# Nanobody variants against a Rhodobacterales HPt domain-containing protein

A lone tryptophan stood out among the aliphatic and acidic side chains of this largely helical site. The target was an HPt domain-containing protein from Rhodobacterales, and the binder a nanobody. Structures and outcomes were computed, not measured, so every verdict on binding reflects a predicted interface.

Target sequence: MDRDQIEALCTDLGPHAAEDVVCRAMEELAHRLCLIEEKARRGTREELYKNLRVLAAIADQIGLASLSHVAHDVMACIELGDLVAEAATLARLARTGERSLIDIWETDAFSI

Starting nanobody: EVQLVESGGGVVQPGRSLRLSCAASGFNHFLYLIHWVRQAPGKGLEWIGWISKFGFTKYNPSLKSLVTISRDDSTNTLYLQMNSLRAEDTAIYYCARSRMGRRNRGFDYWGKGTLVTVSS

In silico complex, binder last:
């Protein structure tokens, strides 16, 4: 997690409001990860791609660079039509996403 | 309606193993961690560990070698496997949930608990 972006939010909004913004973004990220799982199984590739773009944007907003990078990796697999790489990279996205959310849970990101 | 229903408690002899279950329903499991917590007679609550939707776990370091938490995603049932039970493991065992993404880990829903008594 990029602490510089969290510090910028704290400077702009105060630490309580910044915490609220991050918590709301985390809930949206969790929702998007669930939708991506569903669309990978039962949706169109266009729907999957759209949800990956949204996930990456939210991850960037709160400094989750690793999660954003994996989301773009899945989008690249979709653009290439590489279904084997897509499935493997989607599995990595799910693990990275949950790890990122757990890491925010386990850190004191707002103690500055 | 949120439900967390523990089962599998009972009287068990020292040295034996026991598996407890927690049937979890009525909420989006992707948003929550499910915890096992126990309370021995006359003592405070002792956190055992948690499990996430995708199976990541964390354990109380003092209990890590004695317990295993797992889940069956098809039934949304959580398990607590306990081995080499001793009298000190006598307690009411609860499952409880906490919202993912919150720094303060308050439990917003608790099961009613299941009693485990380790006795000869």
């Amino acid at each position: 997690m990029d602490r510089d972006q969290i510090e910028a939010l704290c400077t702009d909004l105060g630490p309580h409001a910044a915490e609220d913004v991050v918590c709301r973004a985390m809930e949206e990220l969790a929702h998007r990860l669930c939708l991506i799982e569903e669309k990978a199984r039962r949706g169109t590739r266009e729907e999957l791609y759209k949800n990956l773009r949204v996930l990456a944007a939210i991850a960037d907003q709160i400094g989750l660079a690793s999660l954003s990078h994996v989301a773009h990796d899945v989008m690249a697999c979709i653009e290439l039509g590489d279904l084997v790489a897509e499935a493997a990279t989607l599995a990595r996205l799910a693990r990275t996403g949950e790890r990122s959310l757990i890491d925010i849970w386990e850190t004191d990101a707002f103690s500055i | 309606e949120v439900q967390l229903v523990e089962s599998g408690g009972g009287v068990v002899q020292p040295g034996r193993s026991l598996r407890l279950s927690c049937a979890a329903s009525g909420f989006n499991h992707f948003l929550y961690l499910i915890h096992w917590v126990r309370q021995a007679p006359g003592k405070g609550l002792e956190w055992i560990g948690w499990i996430s939707k995708f199976g990541f776990t964390k354990y109380n370091p003092s209990l890590k070698s004695l317990v295993t938490i797992s889940r069956d995603d098809s039934t949304n049932t959580l398990y607590l496997q306990m081995n080499s039970l001793r009298a000190e493991d006598t307690a009411i065992y609860y499952c409880a949930r906490s919202r993912m993404g919150r720094r303060n880990r308050g439990f917003d829903y608790w099961g009613k608990g299941t009693l485990v008594t380790v006795s000869s």

Numbering runs sequentially along each chain and follows no antibody scheme. Each variant was compared with its parent, the best design up to that point. The starting nanobody could not be placed on the target with confidence.

1. F30Y, in CDR1, was disfavored by the calculation. Neither parent nor variant settled into a reliable pose, so no contact could explain the cost of the hydroxyl. Phe30 stayed.

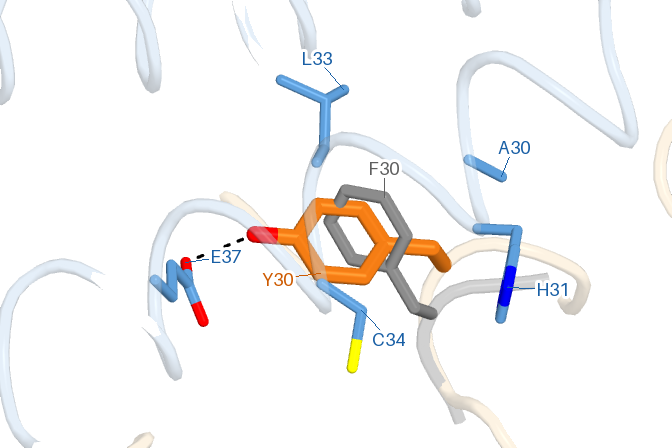
F30Y near target Ala30, Leu33 and Cys34, with the old side chain gray, the new one orange and target residues blue. In every panel, a dashed line is a polar contact in that particular model; some don't hold up in repeat predictions, and the text doesn't count them.

2. F56G, in CDR2, was predicted to weaken binding. Glycine removed an aromatic ring and would have loosened the backbone, but with the pose still uncertain, neither effect could be blamed. Phe56 was retained.

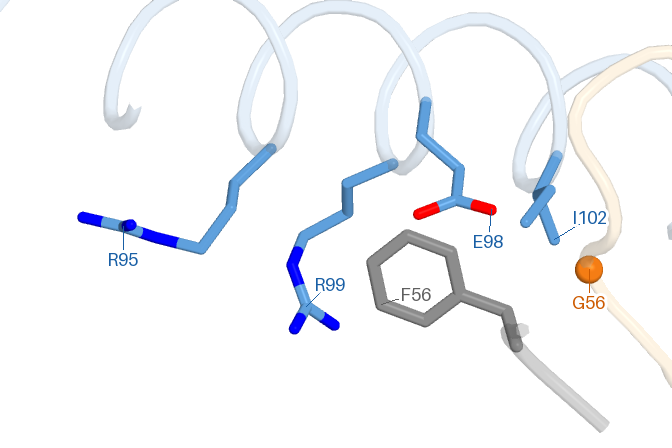
F56G with target Arg95, Glu98, Arg99 and Ile102.

3. F54L, also in CDR2, was expected to give a stronger binder. A well-defined complex appeared, with Leu54 lying against target Ala94, Arg95 and Glu98 and its backbone hydrogen-bonded to that glutamate. The phenyl ring had probably been too bulky to let the loop approach the helix. This variant became the parent.

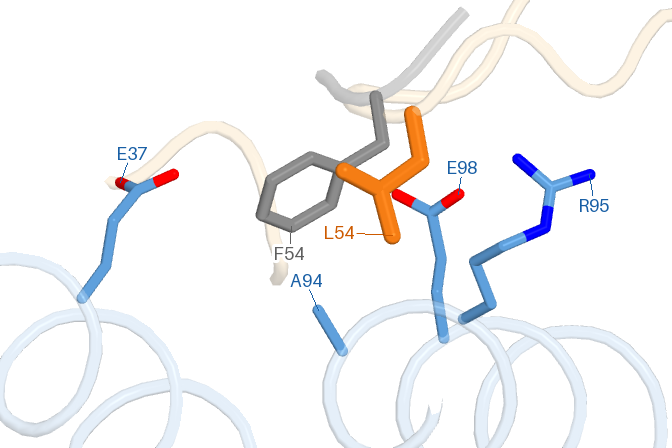
F54L beside target Ala94, Arg95 and Glu98.

4. M100I, in CDR3, was expected to hurt. Met100 had reached target Leu101, Ile102 and Trp105, whereas isoleucine met only Leu101. The shorter, β-branched side chain apparently could not span this hydrophobic patch, and methionine stayed.

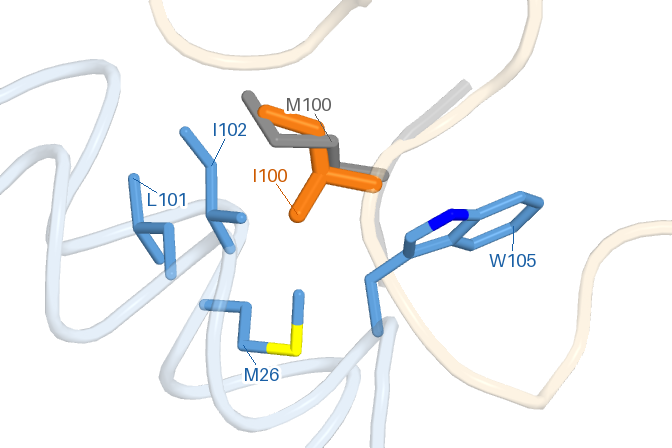
M100I among target Met26, Leu101, Ile102 and Trp105.

5. F30L made the nanobody far less likely to bind, by the model. In the parent, Phe30 rested on target Ala30, Leu33 and Cys34; with leucine, the complex lost its defined pose. Hydrophobicity alone seemed insufficient without the broad, flat ring, which was kept.

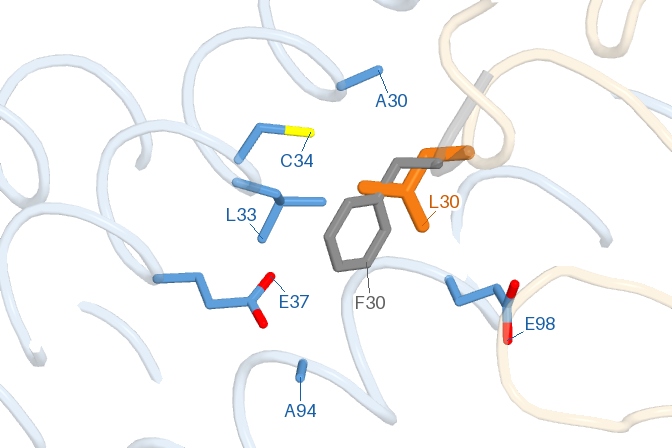
F30L facing target Ala30, Leu33, Cys34 and Ala94.

6. L54W was strongly disfavored by the calculation and was dropped. Leucine's fit against target Ala94, Arg95 and Glu98 gave way to an uncertain placement. Taken with the original phenylalanine, this suggested too little room for an aromatic side chain.

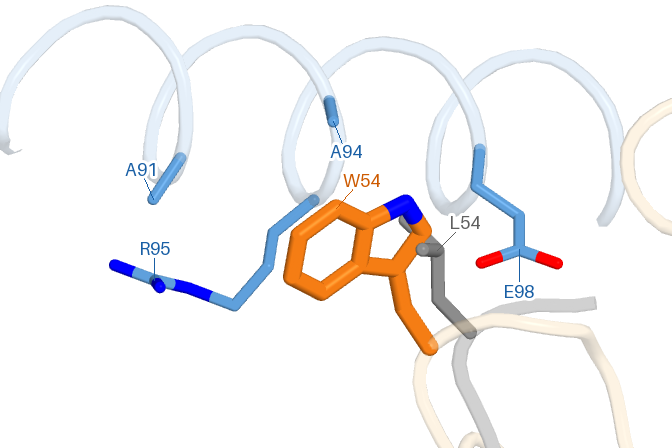
L54W with target Ala91, Ala94, Arg95 and Glu98.

7. S52T, in CDR2, was expected to yield a weaker binder. Threonine preserved serine's hydrogen bond and packing with target Glu98. In CDR3, however, Arg99 lost its backbone hydrogen bond to target Trp105, Met100 left that same ring, and Arg103 lost its salt bridge to target Glu19. The extra methyl may have shifted the nanobody's seating, and Ser52 remained.

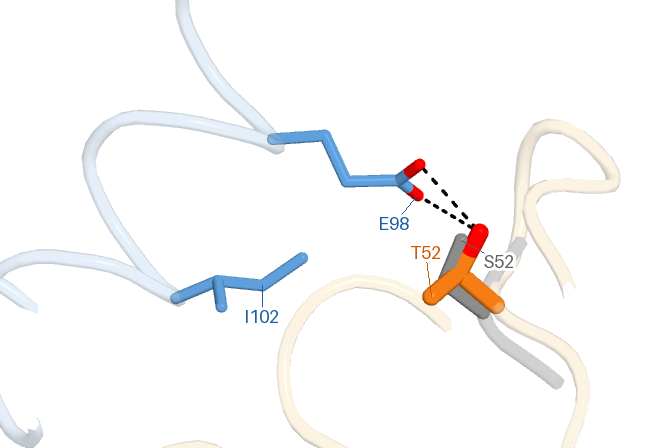
S52T next to target Glu98 and Ile102.

8. L54P was predicted to weaken binding greatly, and no trustworthy pose remained. Leu54 had hydrogen-bonded to target Glu98 through its backbone. Proline lacks an amide hydrogen and constrains the loop, either of which could account for the result. Leucine was kept.

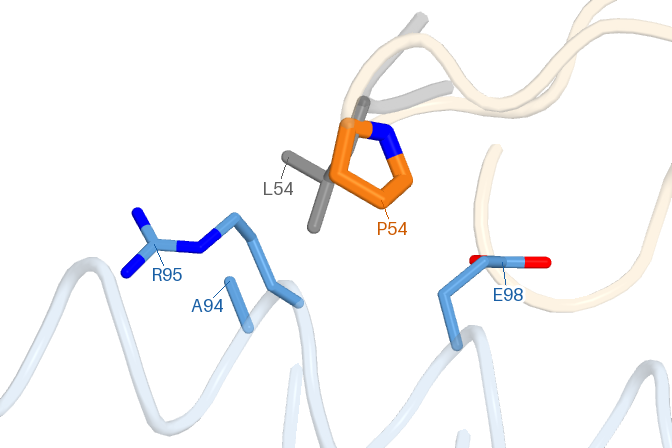
L54P alongside target Ala94, Arg95 and Glu98.

9. R103Q, in CDR3, was disfavored by the calculation. Arginine had formed a salt bridge with target Glu19, while neutral glutamine only grazed target Trp105. Binder Leu33 and Arg99 also lost interactions with that tryptophan. A positive charge seemed useful near this acidic stretch, and Arg103 stayed.

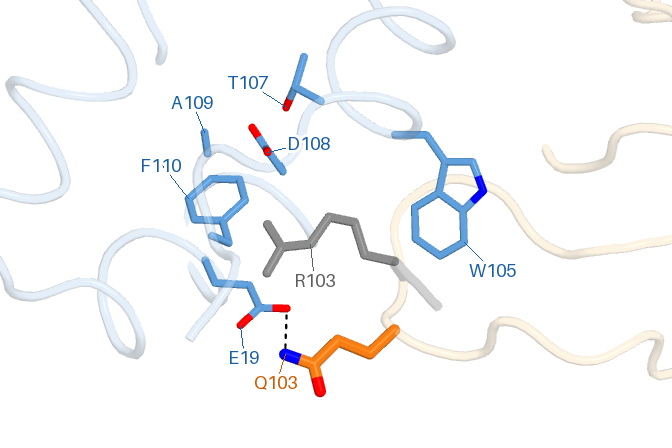
R103Q with target Glu19, Trp105 and Phe110.

10. F30Y, now on the Leu54 parent, was again expected to hurt. Tyrosine kept the packing against target Ala30, Leu33 and Cys34 and also reached target Glu98, so the contacts revealed no obvious loss. Partly burying the hydroxyl may have carried a desolvation cost. The parent was unchanged.

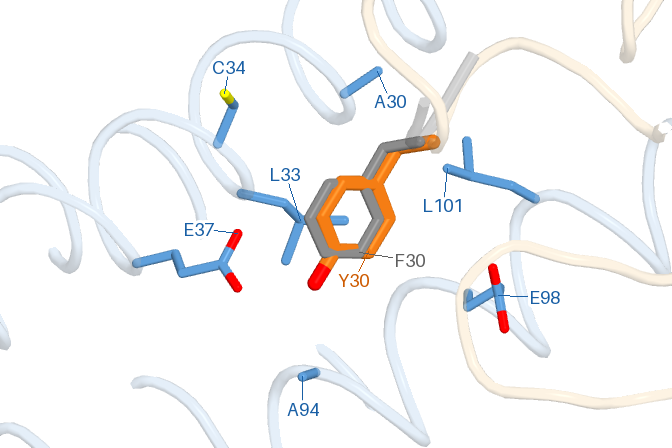
F30Y amid target Ala30, Leu33, Cys34 and Glu98.

11. S52R left the nanobody less likely to bind, by the model. Arginine replaced the hydrogen bond to target Glu98 with a salt bridge and reached target Ile102, while binder Asn28 met target Cys34. Yet CDR3 lost the Arg99 backbone bond to target Trp105, the Met100 contact with target Ile102 and the Arg103 bridge to target Glu19. Those losses plausibly outweighed the gains, and serine stayed.

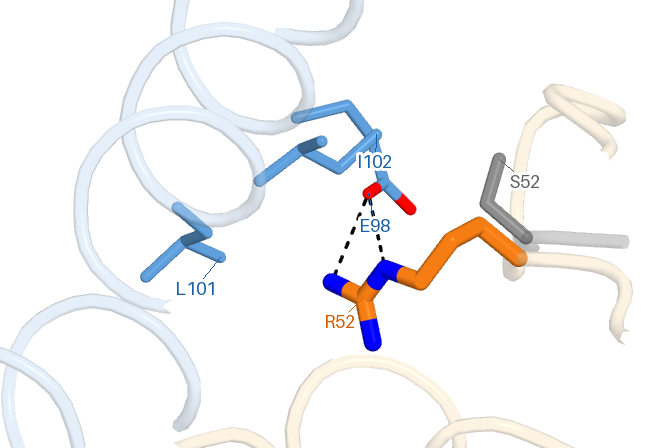
S52R near target Glu98, Leu101 and Ile102.

12. L54A left predicted binding about the same. Alanine no longer reached target Ala94 but kept the packing on Arg95 and Glu98 and the backbone hydrogen bond. Elsewhere, CDR1 gained contacts with target Cys34 and Ala94, while interactions with target Trp105 and Glu106 were lost. Backbone access seemed to matter more here than leucine's bulk. Leu54 remained in the parent.

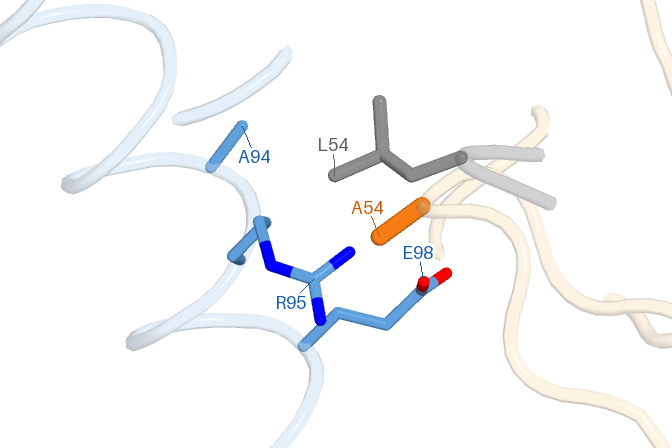
L54A with target Ala94, Arg95 and Glu98.

13. R102I, in CDR3, was predicted to strengthen binding. Arginine had merely brushed target Glu27, whereas isoleucine nestled among target Glu19, Val22, Cys23 and Phe110. This mostly nonpolar patch probably suited an aliphatic side chain better than a charged one. The substitution was carried forward.

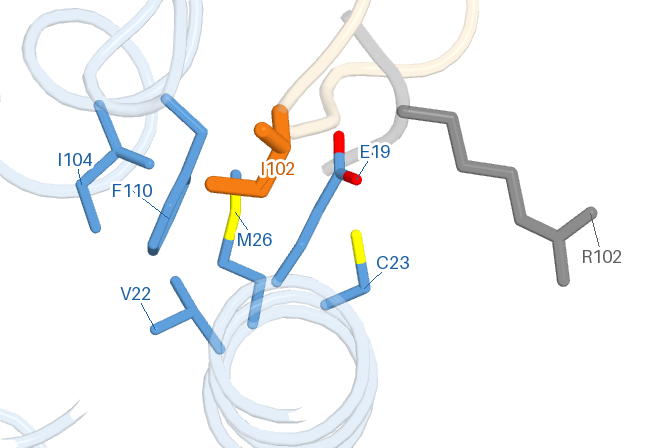
R102I, with the old binder laid onto the new pose, among target Glu19, Val22, Cys23 and Phe110.

14. G101D, next door in CDR3, was strongly favored by the calculation. Direct contacts did not explain the size of the gain: glycine had skimmed target Met26, Ile104 and Trp105, and aspartate only skimmed Cys23 and Trp105. In CDR1, His29 gained packing on target Ala30 and Cys34, and Phe30 on target Ala94, while Asn28 lost its hydrogen bond to the target Ala30 backbone. Aspartate may have steadied the arginine-rich CDR3 and adjusted the overall fit. This variant became the parent.

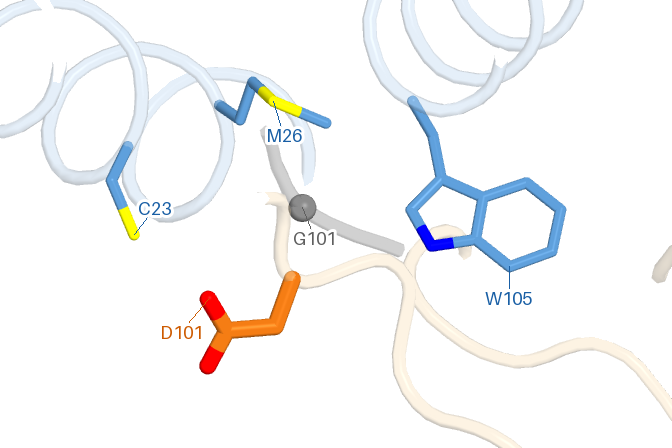
G101D beside target Cys23, Met26 and Trp105.

15. D101M was expected to make a much weaker binder, although methionine packed against target Cys23 and Glu27. Binder Asn28 replaced His29 in contacting target Ala30 and Cys34, binder Phe30 left target Glu98, and binder Asp73 came close to the like charge of target Glu37. Position 101 thus appeared to act through the nanobody's seating more than through its own packing. Aspartate was retained.

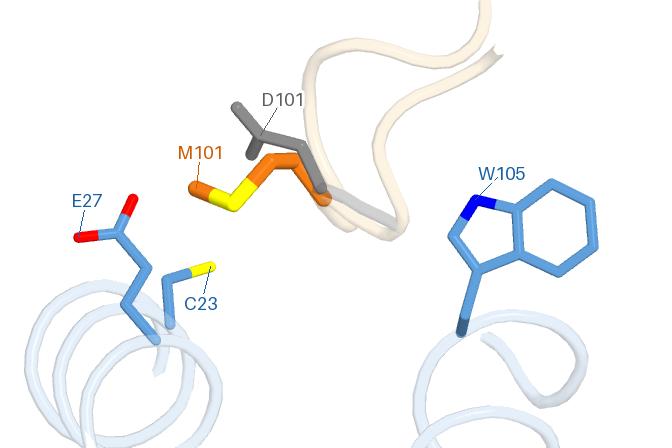
D101M with target Cys23, Glu27 and Trp105.

16. K53Y, in CDR2, made little difference to predicted binding. Tyrosine exchanged lysine's salt bridge to target Glu37 for a hydrogen bond and packing, and the backbone bond to target Glu98 survived. In CDR1, Asn28 again took over from His29, and Phe30 left target Ala94. The two ways of engaging Glu37 seemed comparable, and Lys53 stayed.

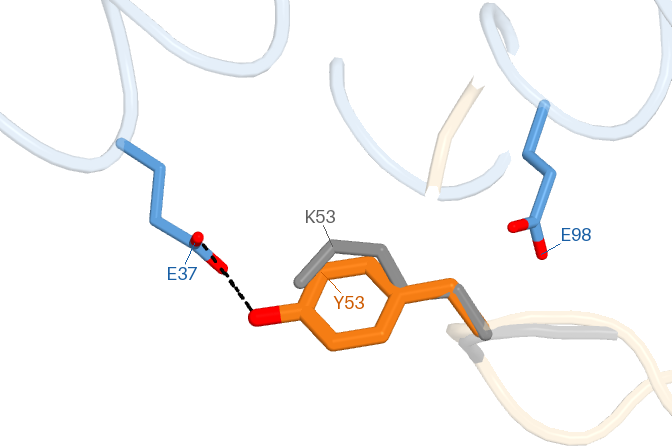
K53Y near target Glu37 and Glu98.

17. I102L was about neutral in the calculation. Like isoleucine, leucine contacted target Val22, Cys23, Met26, Ile104 and Phe110, though it traded Glu19 for Trp105. Binder Leu31 also reached target Leu101. The patch apparently accepted either isomer, and the parent kept isoleucine.

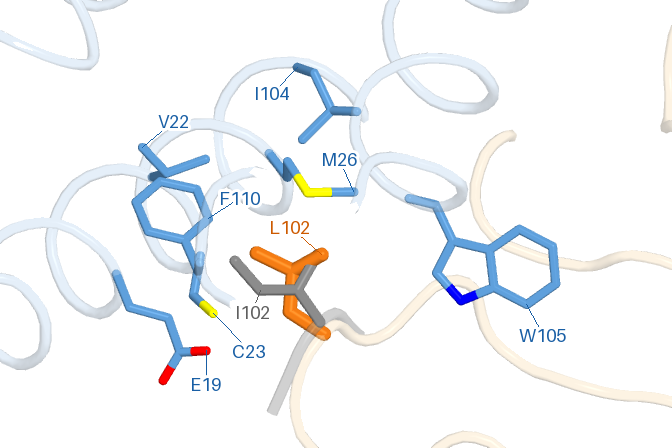
I102L among target Val22, Cys23, Met26, Ile104, Trp105 and Phe110.

18. S52K was about as likely to bind as the parent, by the model. Lysine swapped serine's hydrogen bond for a salt bridge to target Glu98 and touched target Ile102. CDR1 contacts shifted as with K53Y, and binder Arg99 gained a backbone hydrogen bond to target Trp105. The CDR3 losses seen with threonine and arginine did not recur, perhaps because lysine fitted more easily, though the parent also differed. Serine was kept.

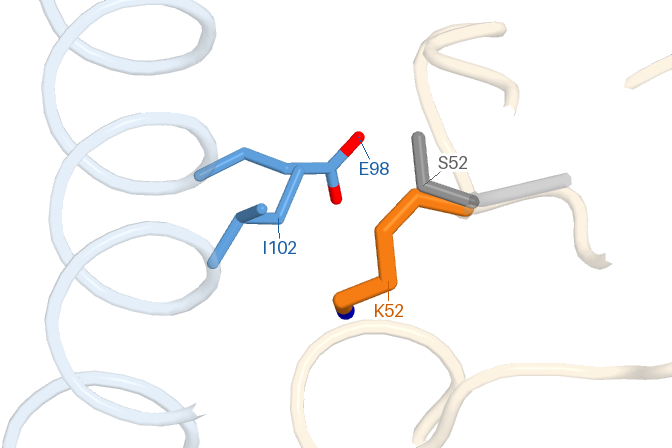
S52K beside target Glu98 and Ile102.

The best design was F54L+G101D+R102I, expected to be a far stronger binder than the start and modelled with a confident interface.

Final sequence: EVQLVESGGGVVQPGRSLRLSCAASGFNHFLYLIHWVRQAPGKGLEWIGWISKLGFTKYNPSLKSLVTISRDDSTNTLYLQMNSLRAEDTAIYYCARSRMDIRNRGFDYWGKGTLVTVSS

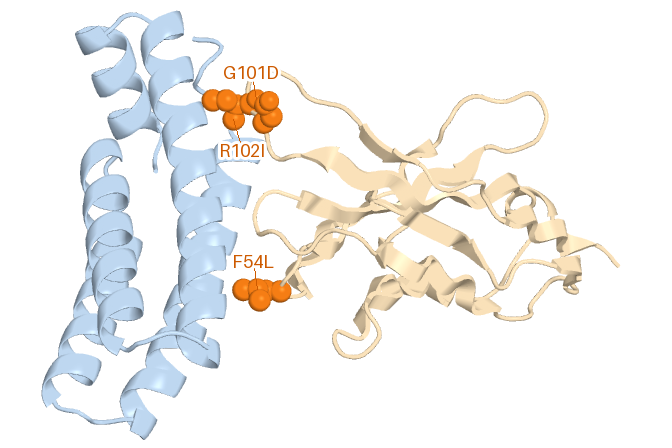
The final complex, with the target pale blue, the nanobody pale orange and the side chains that differ from the start as orange spheres.

Overall, the predictions favored a CDR2 seated closely against target Glu98, hydrogen-bonded through binder Ser52 and the backbone of positions 53 and 54. Position 54 suited leucine or alanine, while phenylalanine, tryptophan and proline were best avoided. Position 52 accepted serine or lysine, with threonine and arginine disfavored on an earlier parent. Either lysine or tyrosine at 53 could engage target Glu37.

For nonpolar packing, the calculation preferred phenylalanine at binder position 30 over leucine or tyrosine, and at 56 over glycine; in the final model Phe56 lay across target Arg95, Glu98, Arg99 and Ile102. In CDR3 it favored methionine over isoleucine at 100, reaching target Trp105, and isoleucine or leucine over arginine at 102, facing target Val22, Met26 and Phe110.

The predictions also favored two charged residues in CDR3. Arginine outranked glutamine at 103, pairing with target Glu19 earlier and Asp20 in the final model. Aspartate at 101 was strongly preferred to glycine or methionine, even though it scarcely met the target.